Mutating a nanobody against a Ferrimonas carbohydrate binding domain-containing protein

Target sequence: MPSGWSTSSFNQGGVEYGWSQARKTVSIHIDPQSPNDARWQQRVVVNPNTRYRLSGWIRVQKTTPTIDLLDVGANLSVLESLPELGSFTHTEPMLGSQGWRYRQVTFDTGERTWITIALRLGMYAGQTTGSAWFRSVQLTELE

Starting nanobody sequence: EVQLVESGGGLVQAGGSLRLSCVASGIIVSEHNMAWYRQPPGNERDWVATILARGTLYADSVKGRFTVSRDNAKNTLYLQMNSLEPEDTATYYCWDYLNQIWGQGTLVTVSS

Predicted structure:
């Protein structure tokens, strides 16, 4: 288990979470019979009224959405509800089978001094099956 | 600890309206992405609506009839249900995506 991270899923069961210390890579595997919105998550301190970038590398295999409803797939997310102006709360999602791709999202913290970042497979009502891997995740304060 | 408590369910005739409430403790409703789900008798839970910072999303079956709103002073999430149909009969639950916590549910019965 990588330090400071925990796991969470919408549905009980059918999700395997993995960690490779050698490759510094975390993973999520969702059983095709048990779609889910599953994540690794970490609560982190932030400065209020400050712009940040959440970034990292994502790889996916056989990732399939159950509903074509939201931006569903493998992503990096901020789980809190953020100020409306200029803030997307997740990176562009990845589906299917794709090699390692860089993903980023920028957002403003509003009055928050803490946020919860997530390495995620799914998006609320948009559940998925398949596999995702995450590495080199960074939260960077911007000027 | 986090708790969500739904209320406002009851028996209503088709075409009627109800407003459900979800009172939260241990979280601030305006800081969380939240949802309404429902479970019809003998069926699995179905998604109804999700409220995000960017707006609210609705299932096709309720779009135009149901509205989600928040009252931050009362730390409460609402579901306004209009033009109710017998197919809307279900136990309605609110959900907090961050903490992955359900309320206990409130039963809505829509009669013909």
């Amino acid at each position: 288990m990588p330090s400071g991270w925990s796991t969470s899923s919408f549905n009980q069961g059918g999700v395997e979470y993995g960690w490779s210390q050698a490759r510094k890579t975390v993973s999520i595997h969702i059983d095709p019979q048990s779609p889910n919105d599953a994540r690794w998550q970490q609560r982190v301190v932030v400065n209020p009224n400050t712009r940040y970038r959440l970034s990292g590398w994502i790889r996916v295999q056989k990732t399939t959405p159950t509903i074509d409803l939201l931006d569903v797939g493998a992503n990096l997310s901020v789980l809190e509800s953020l100020p409306e102006l200029g803030s997307f709360t997740h990176t562009e999602p990845m589906l299917g089978s794709q090699g390692w791709r860089y993903r980023q999202v920028t957002f403003d913290t509003g009055e928050r001094t803490w946020i919860t970042i997530a390495l995620r497979l799914g998006m609320y009502a948009g559940q998925t099956t398949g596999s995702a891997w995450f590495r080199s995740v960074q939260l960077t304060e911007l000027e | 600890e986090v708790q969500l408590v739904e209320s406002g369910g009851g028996l209503v005739q088709a075409g009627g309206s109800l407003r459900l409430s979800c009172v939260a403790s241990g979280i601030i409703v305006s800081e969380h992405n939240m949802a309404w789900y429902r479970q019809p008798p003998g069926n699995e839970r179905d998604w109804v609506a999700t409220i995000l910072a960017r707006g609210t999303l609705y299932a096709d079956s309720v779009k135009g009839r149901f509205t989600v709103s928040r009252d931050n002073a009362k730390n409460t999430l609402y579901l306004q249900m209009n033009s109710l149909e017998p197919e809307d009969t279900a136990t309605y639950y609110c959900w907090d995506y961050l903490n992955q916590i359900w309320g206990q549910g409130t039963l809505v019965t829509v009669s013909s």

The site on this Ferrimonas protein combines strand residues, including Ser8, Ser9 and Arg39, with loops carrying Phe10, Leu69, Leu70, Leu79 to Ser87, Tyr124 and Ala125. The nanobody meets it with all three CDR loops and part of its framework. Residues are numbered sequentially along each chain, without an antibody numbering scheme.

Every structure and binding outcome here comes from computation, and nothing has been measured. Each mutant is built on and compared with the baseline, the best design so far, and all mutations are in the nanobody.

1. What does p.Gln100Val do in CDR3? It scores far below the starting design. Gln100 hydrogen-bonds to target Ser8 and the backbone of Ser9, whereas the mutant has no reliable pose. Valine is shorter and nonpolar, so it probably cannot replace those bonds.

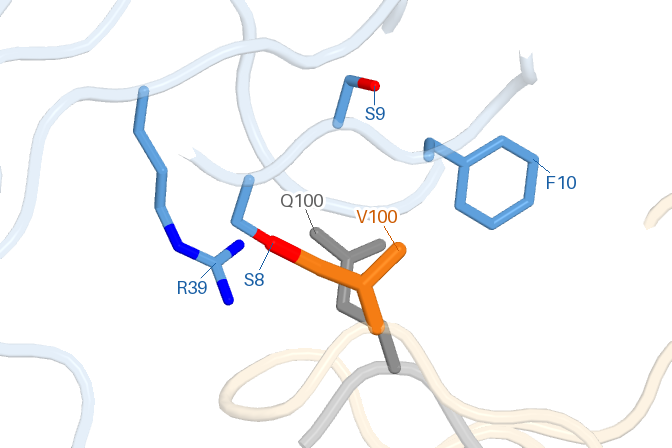
Position 100 in p.Gln100Val, with the old side chain gray, the new one orange, and target Ser8, Ser9, Phe10 and Arg39 blue. These views use one predicted model apiece and draw its polar contacts as dashes; only those that persist from model to model count as bonds in the text.

2. How does p.Thr50Ile fare in CDR2? It is expected to enhance affinity greatly and becomes the baseline. Thr50 makes no consistent target contact, but Ile50 rests against target Ala125. Nanobody Tyr97 also gains packing with target Phe10, and Gln100 with target Arg39. The larger hydrophobic side chain plausibly fills a nonpolar gap and helps settle the interface.

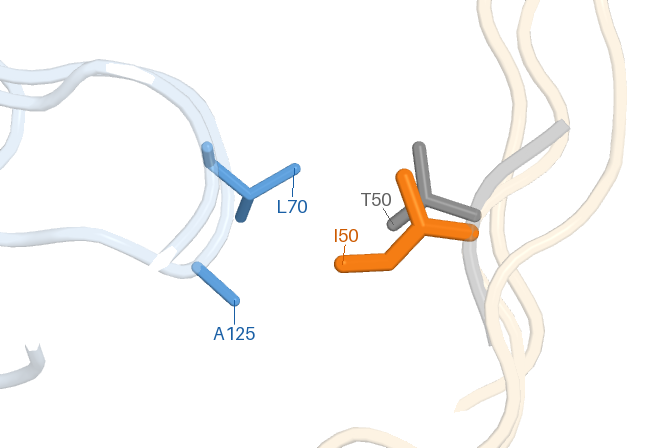
The p.Thr50Ile mutation beside target Leu70 and Ala125.

3. What follows from p.Tyr97Ile in CDR3? Predicted affinity falls sharply. Tyr97 lies against target Phe10 and Tyr124 while its backbone hydrogen-bonds to target Arg39. With isoleucine, no dependable complex emerges. A branched aliphatic group may be a poor substitute beside two aromatic rings.

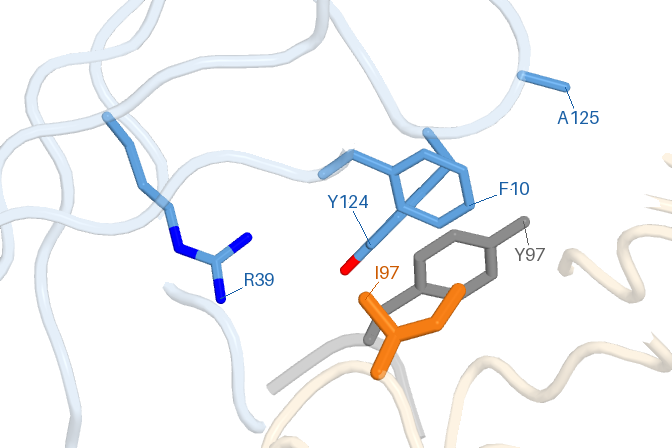
The p.Tyr97Ile mutation with target Phe10, Arg39, Tyr124 and Ala125.

4. And p.Tyr97Leu? This mutant scores far below the baseline, and its placement is uncertain. Leucine branches farther from the backbone than isoleucine, yet fares similarly. Hydrophobicity alone seems insufficient to replace tyrosine against target Phe10 and Tyr124.

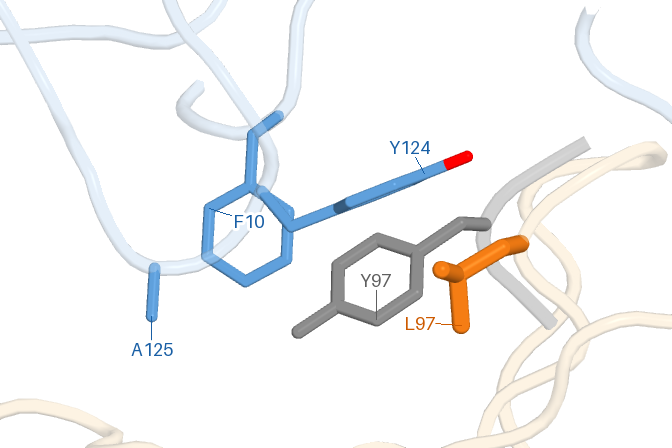
The p.Tyr97Leu mutation near target Phe10, Tyr124 and Ala125.

5. What happens with p.Ile50Thr + p.Ala53Thr in CDR2? The pair is expected to reduce affinity greatly, and no convincing pose remains. It removes the isoleucine that contacts target Ala125 and enlarges Ala53, which only grazes target Ser81 and Leu82. The reversal undoes a known computed gain, and Thr53 may also crowd the target loop, but their shares are unclear.

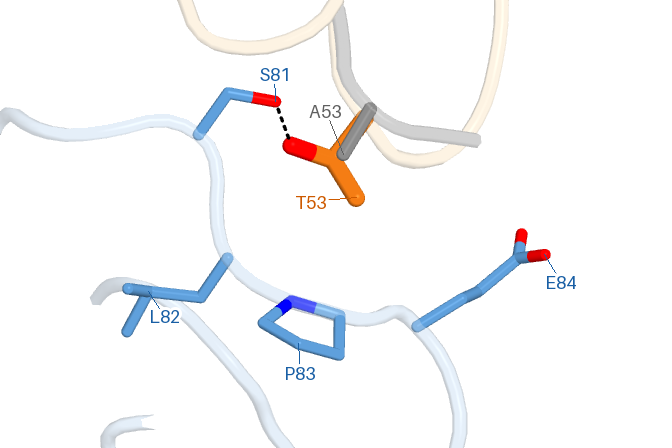
The p.Ala53Thr mutation beside target Ser81, Leu82, Pro83 and Glu84.

6. Where does p.Leu52Met + p.Tyr97Phe land? It scores below the baseline. In CDR2, Leu52 lies against target Tyr124, whereas Met52 contacts target Leu70 and Phe88. Phe97 keeps the packing with target Phe10 and Tyr124 and the backbone bond to Arg39. Either the shifted packing or the missing hydroxyl could be responsible.

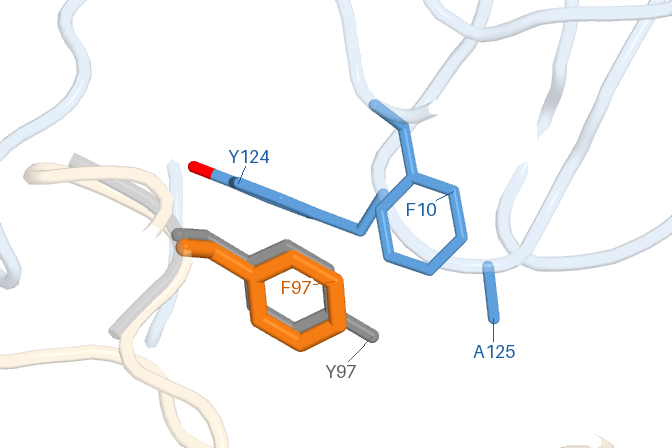
The p.Tyr97Phe mutation of this pair, with target Phe10, Tyr124 and Ala125.

7. What is the effect of p.Tyr97Val? A large loss of affinity is predicted, with no trustworthy pose. Valine is smaller than leucine or isoleucine and presumably cannot span target Phe10 and Tyr124 as tyrosine does.

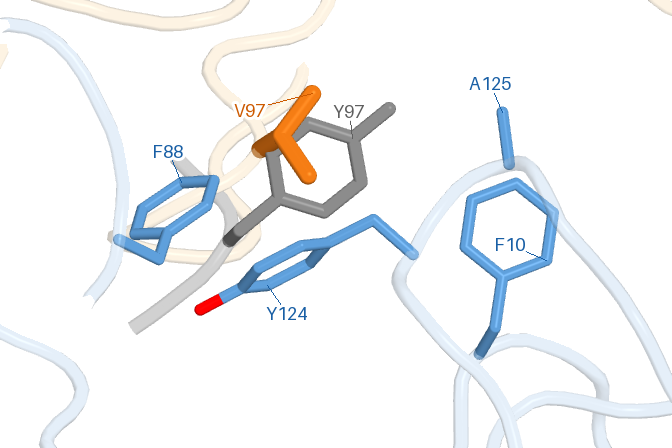
The p.Tyr97Val mutation near target Phe10, Phe88, Tyr124 and Ala125.

8. How does CDR1 respond to p.Asn33Ser? The mutant scores far below the baseline and cannot be placed with confidence. Asn33 hydrogen-bonds to the target's Leu79 backbone and to Tyr124, and fits against Ser81 and Tyr124. Serine is also polar, but probably too short to link these two loops.

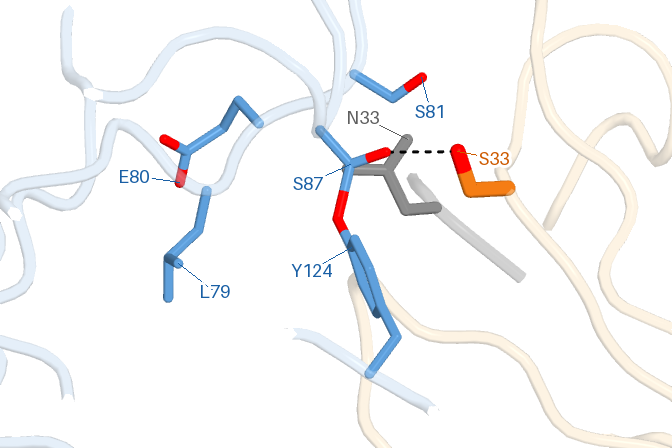
The p.Asn33Ser mutation with target Leu79, Glu80, Ser81, Ser87 and Tyr124.

9. What does p.Tyr97Phe do alone? It is expected to reduce affinity greatly. Phe97 retains the contacts with target Phe10, Tyr124 and Arg39, and nanobody Gln100 even gains a hydrogen bond to the target's Phe10 backbone. The hydroxyl appears to matter, though the contacts do not show why. Mutant 6 loses less, so Met52 may partly offset this change.

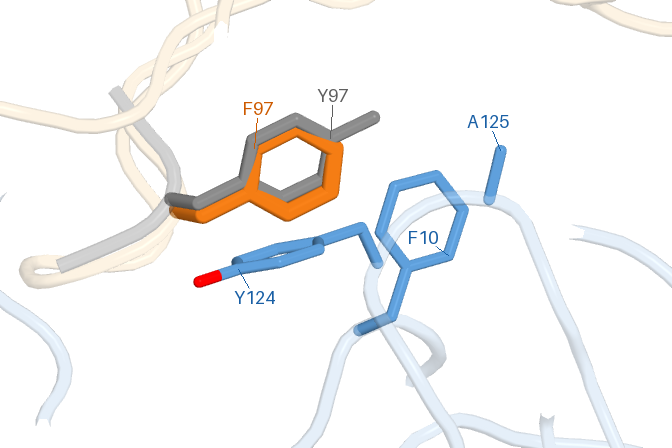
The single mutation p.Tyr97Phe beside target Phe10, Tyr124 and Ala125.

10. What comes of p.Leu57Tyr + p.Tyr97Leu? The pair scores far below the baseline, with no settled pose. Before the change, Leu57 in CDR2 contacts target Leu70, and Tyr97 contacts target Phe10 and Tyr124. Leu97 alone already loses the pose, so this mutant says little about Tyr57.

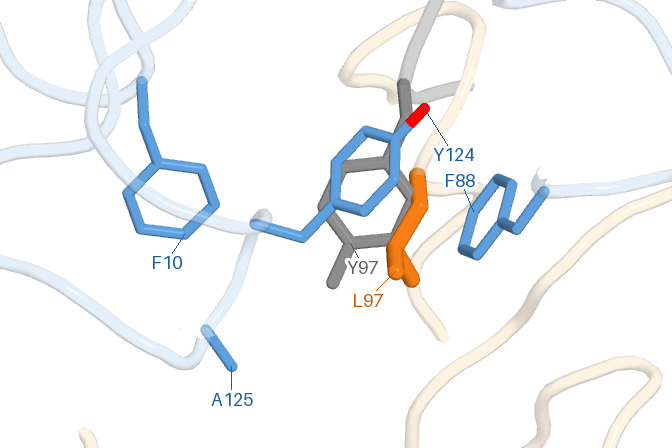
The p.Tyr97Leu mutation of this pair, with target Phe10, Phe88, Tyr124 and Ala125.

11. How does p.Ser30Val + p.Leu98Met compare? It scores about level with the baseline and is not carried forward. Position 30 in CDR1 only brushes target Ser81 either way. In CDR3, Met98 preserves leucine's packing with target Leu79 and Glu80 and its backbone bond to Arg39, suggesting that a flexible chain of similar size fits. Nanobody Ala53 gains packing and a backbone bond with target Ser81, without a net benefit.

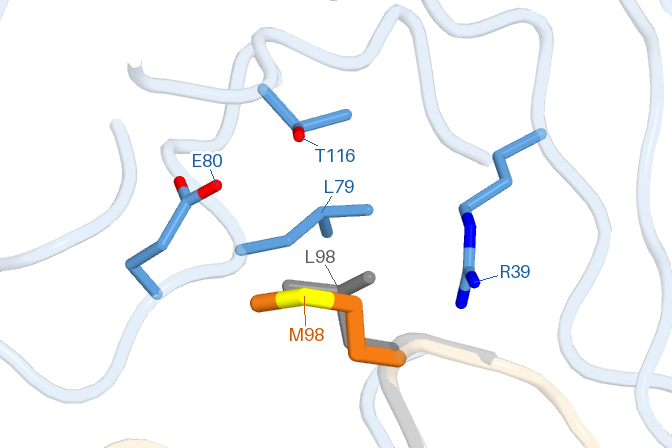
The p.Leu98Met mutation with target Arg39, Leu79, Glu80 and Thr116.

12. What about p.Leu98Val? It is expected to reduce affinity. Val98 keeps the backbone bond to target Arg39 and the contact with Leu79, but loses Glu80. The shorter side chain apparently covers too little of this surface.

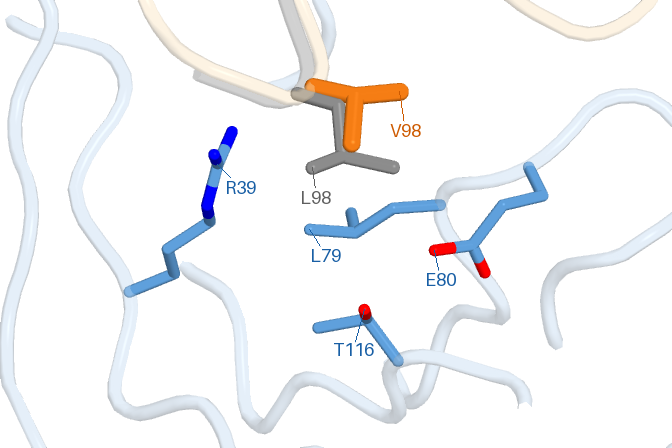
The p.Leu98Val mutation with target Arg39, Leu79, Glu80 and Thr116.

13. And p.Leu98Trp? It scores far below the baseline and yields no reliable pose. The rigid indole may be too bulky for the space leucine occupies against target Leu79 and Glu80. With the methionine and valine results, this suggests a preference for medium size.

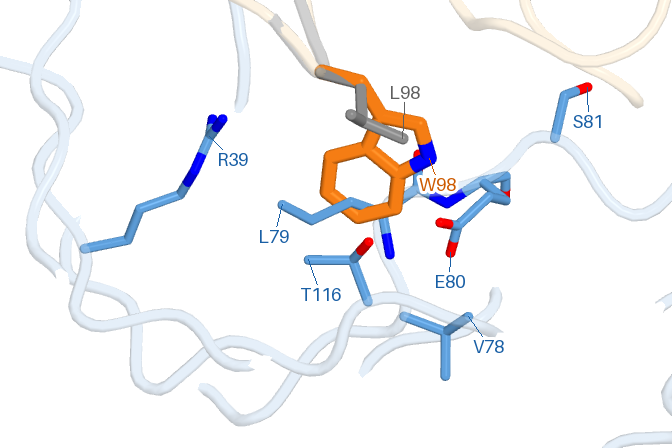
The p.Leu98Trp variant laid onto the earlier design's pose, with target Arg39, Val78, Leu79, Glu80, Ser81 and Thr116.

14. What does p.Glu31Asp + p.Gly55Gln bring? It is expected to enhance affinity, and both mutations join Ile50 in the new baseline. In CDR1, Asp31 keeps the backbone-to-backbone bond with target Ser81 and the salt bridge to Arg112, but lacks glutamate's backbone bond to Arg112. In CDR2, Gln55 lightly touches target Leu70, where glycine has no steady contact. Nanobody Ala53 gains a backbone bond to target Ser81 and packing with Ser81 and Pro83. CDR2 may sit more snugly, but neither mutation can be credited alone.

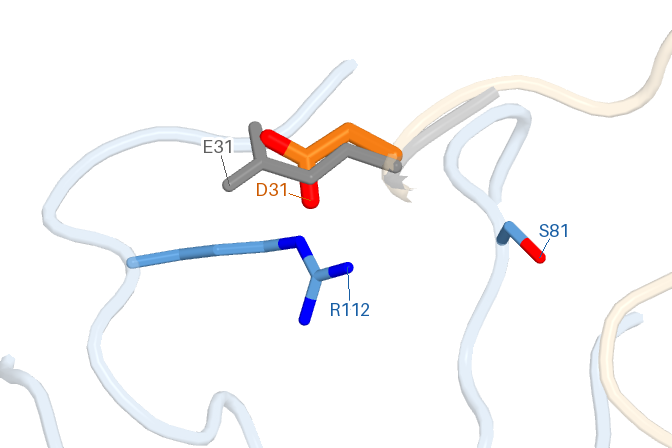
The p.Glu31Asp mutation with target Ser81 and Arg112.

15. How does p.Leu52Phe + p.Tyr97Ser perform? It scores far below the baseline. Phe52 still contacts target Tyr124. Ser97 retains target Tyr124 and the backbone bond to Arg39 but loses Phe10. Nanobody Ile50 also loses target Leu70 and Ala125, and Ala53 its packing with Ser81. New contacts from nanobody Asp31 to target Arg112 and from Trp95 to target Tyr124 evidently do not compensate. Either mutation could drive this rearrangement.

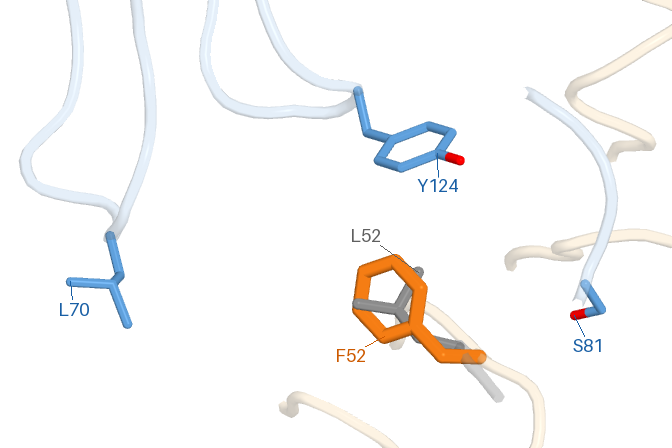
The p.Leu52Phe mutation near target Leu70, Ser81 and Tyr124.

16. What results from p.His32Trp + p.Leu57Ile? Modelled affinity drops steeply, and the complex has no clear pose. His32 in CDR1 only skims target Ser81, while Leu57 rests on target Leu70. Added bulk at 32 or altered branching at 57 might disturb the fit, but the two cannot be separated.

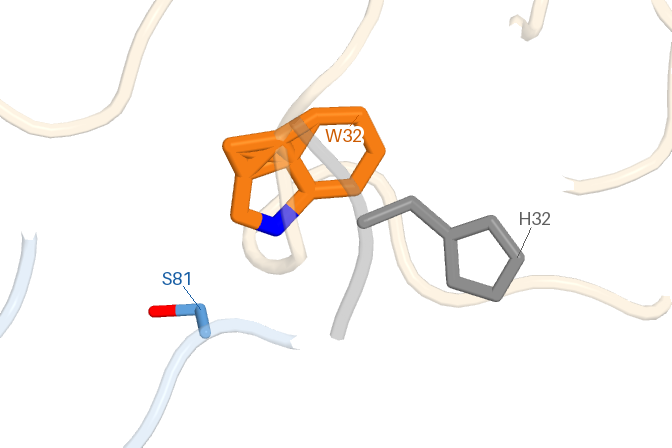
The p.His32Trp mutation beside target Ser81.

17. Where does p.Asp31Glu + p.Gln100Val fall? It scores below the baseline. Glu31 keeps the backbone bond with target Ser81 but trades the Arg112 salt bridge for a backbone hydrogen bond. Val100 only grazes target Ser8, Ser9 and Arg39, losing glutamine's hydrogen bonds and packing. That loss agrees with mutant 1, although a pose survives here and position 31 may contribute.

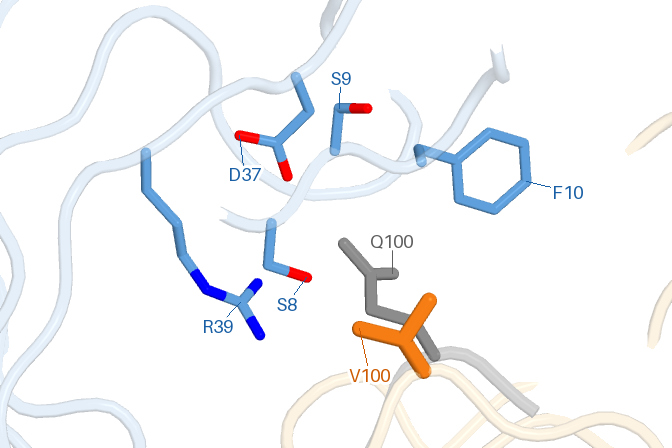
The p.Gln100Val mutation of this pair, with target Ser8, Ser9, Phe10, Asp37 and Arg39.

The best design overall is mutant 14, carrying p.Glu31Asp + p.Thr50Ile + p.Gly55Gln. It scores far above the starting nanobody, and its interface is predicted with confidence.

Final nanobody sequence: EVQLVESGGGLVQAGGSLRLSCVASGIIVSDHNMAWYRQPPGNERDWVAIILARQTLYADSVKGRFTVSRDNAKNTLYLQMNSLEPEDTATYYCWDYLNQIWGQGTLVTVSS

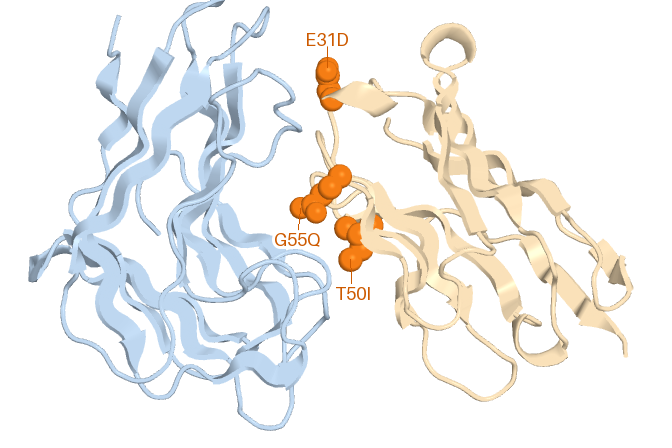
The whole final complex, with the target pale blue, the nanobody pale orange and side chains that differ from the start as orange spheres.

For this target, the predictions favor hydrophobic packing flanked by polar side chains of suitable reach. Nanobody position 50 favors isoleucine over threonine against target Leu70 and Ala125. Position 97 favors tyrosine against target Phe10 and Tyr124, and position 98 a medium hydrophobic residue against target Leu79 and Glu80. Asn33 links target Ser81 and Tyr124, while Gln100 bonds to target Ser8 and Ser9. Asp31, which pairs with target Arg112, is favored together with Gln55.

Nanobody Tyr37, Trp95 and Trp102 surround target Phe10, Trp47 covers target Leu69 and Ala125, and Arg54 bonds to the target backbone at Glu84 and Ser87, but none of these is tested by mutation. The evidence for keeping Leu52, Ala53 and Leu57 comes only from paired changes. The predictions argue against aliphatic residues or phenylalanine at 97, shortening Asn33, valine at 100, and valine or tryptophan at 98.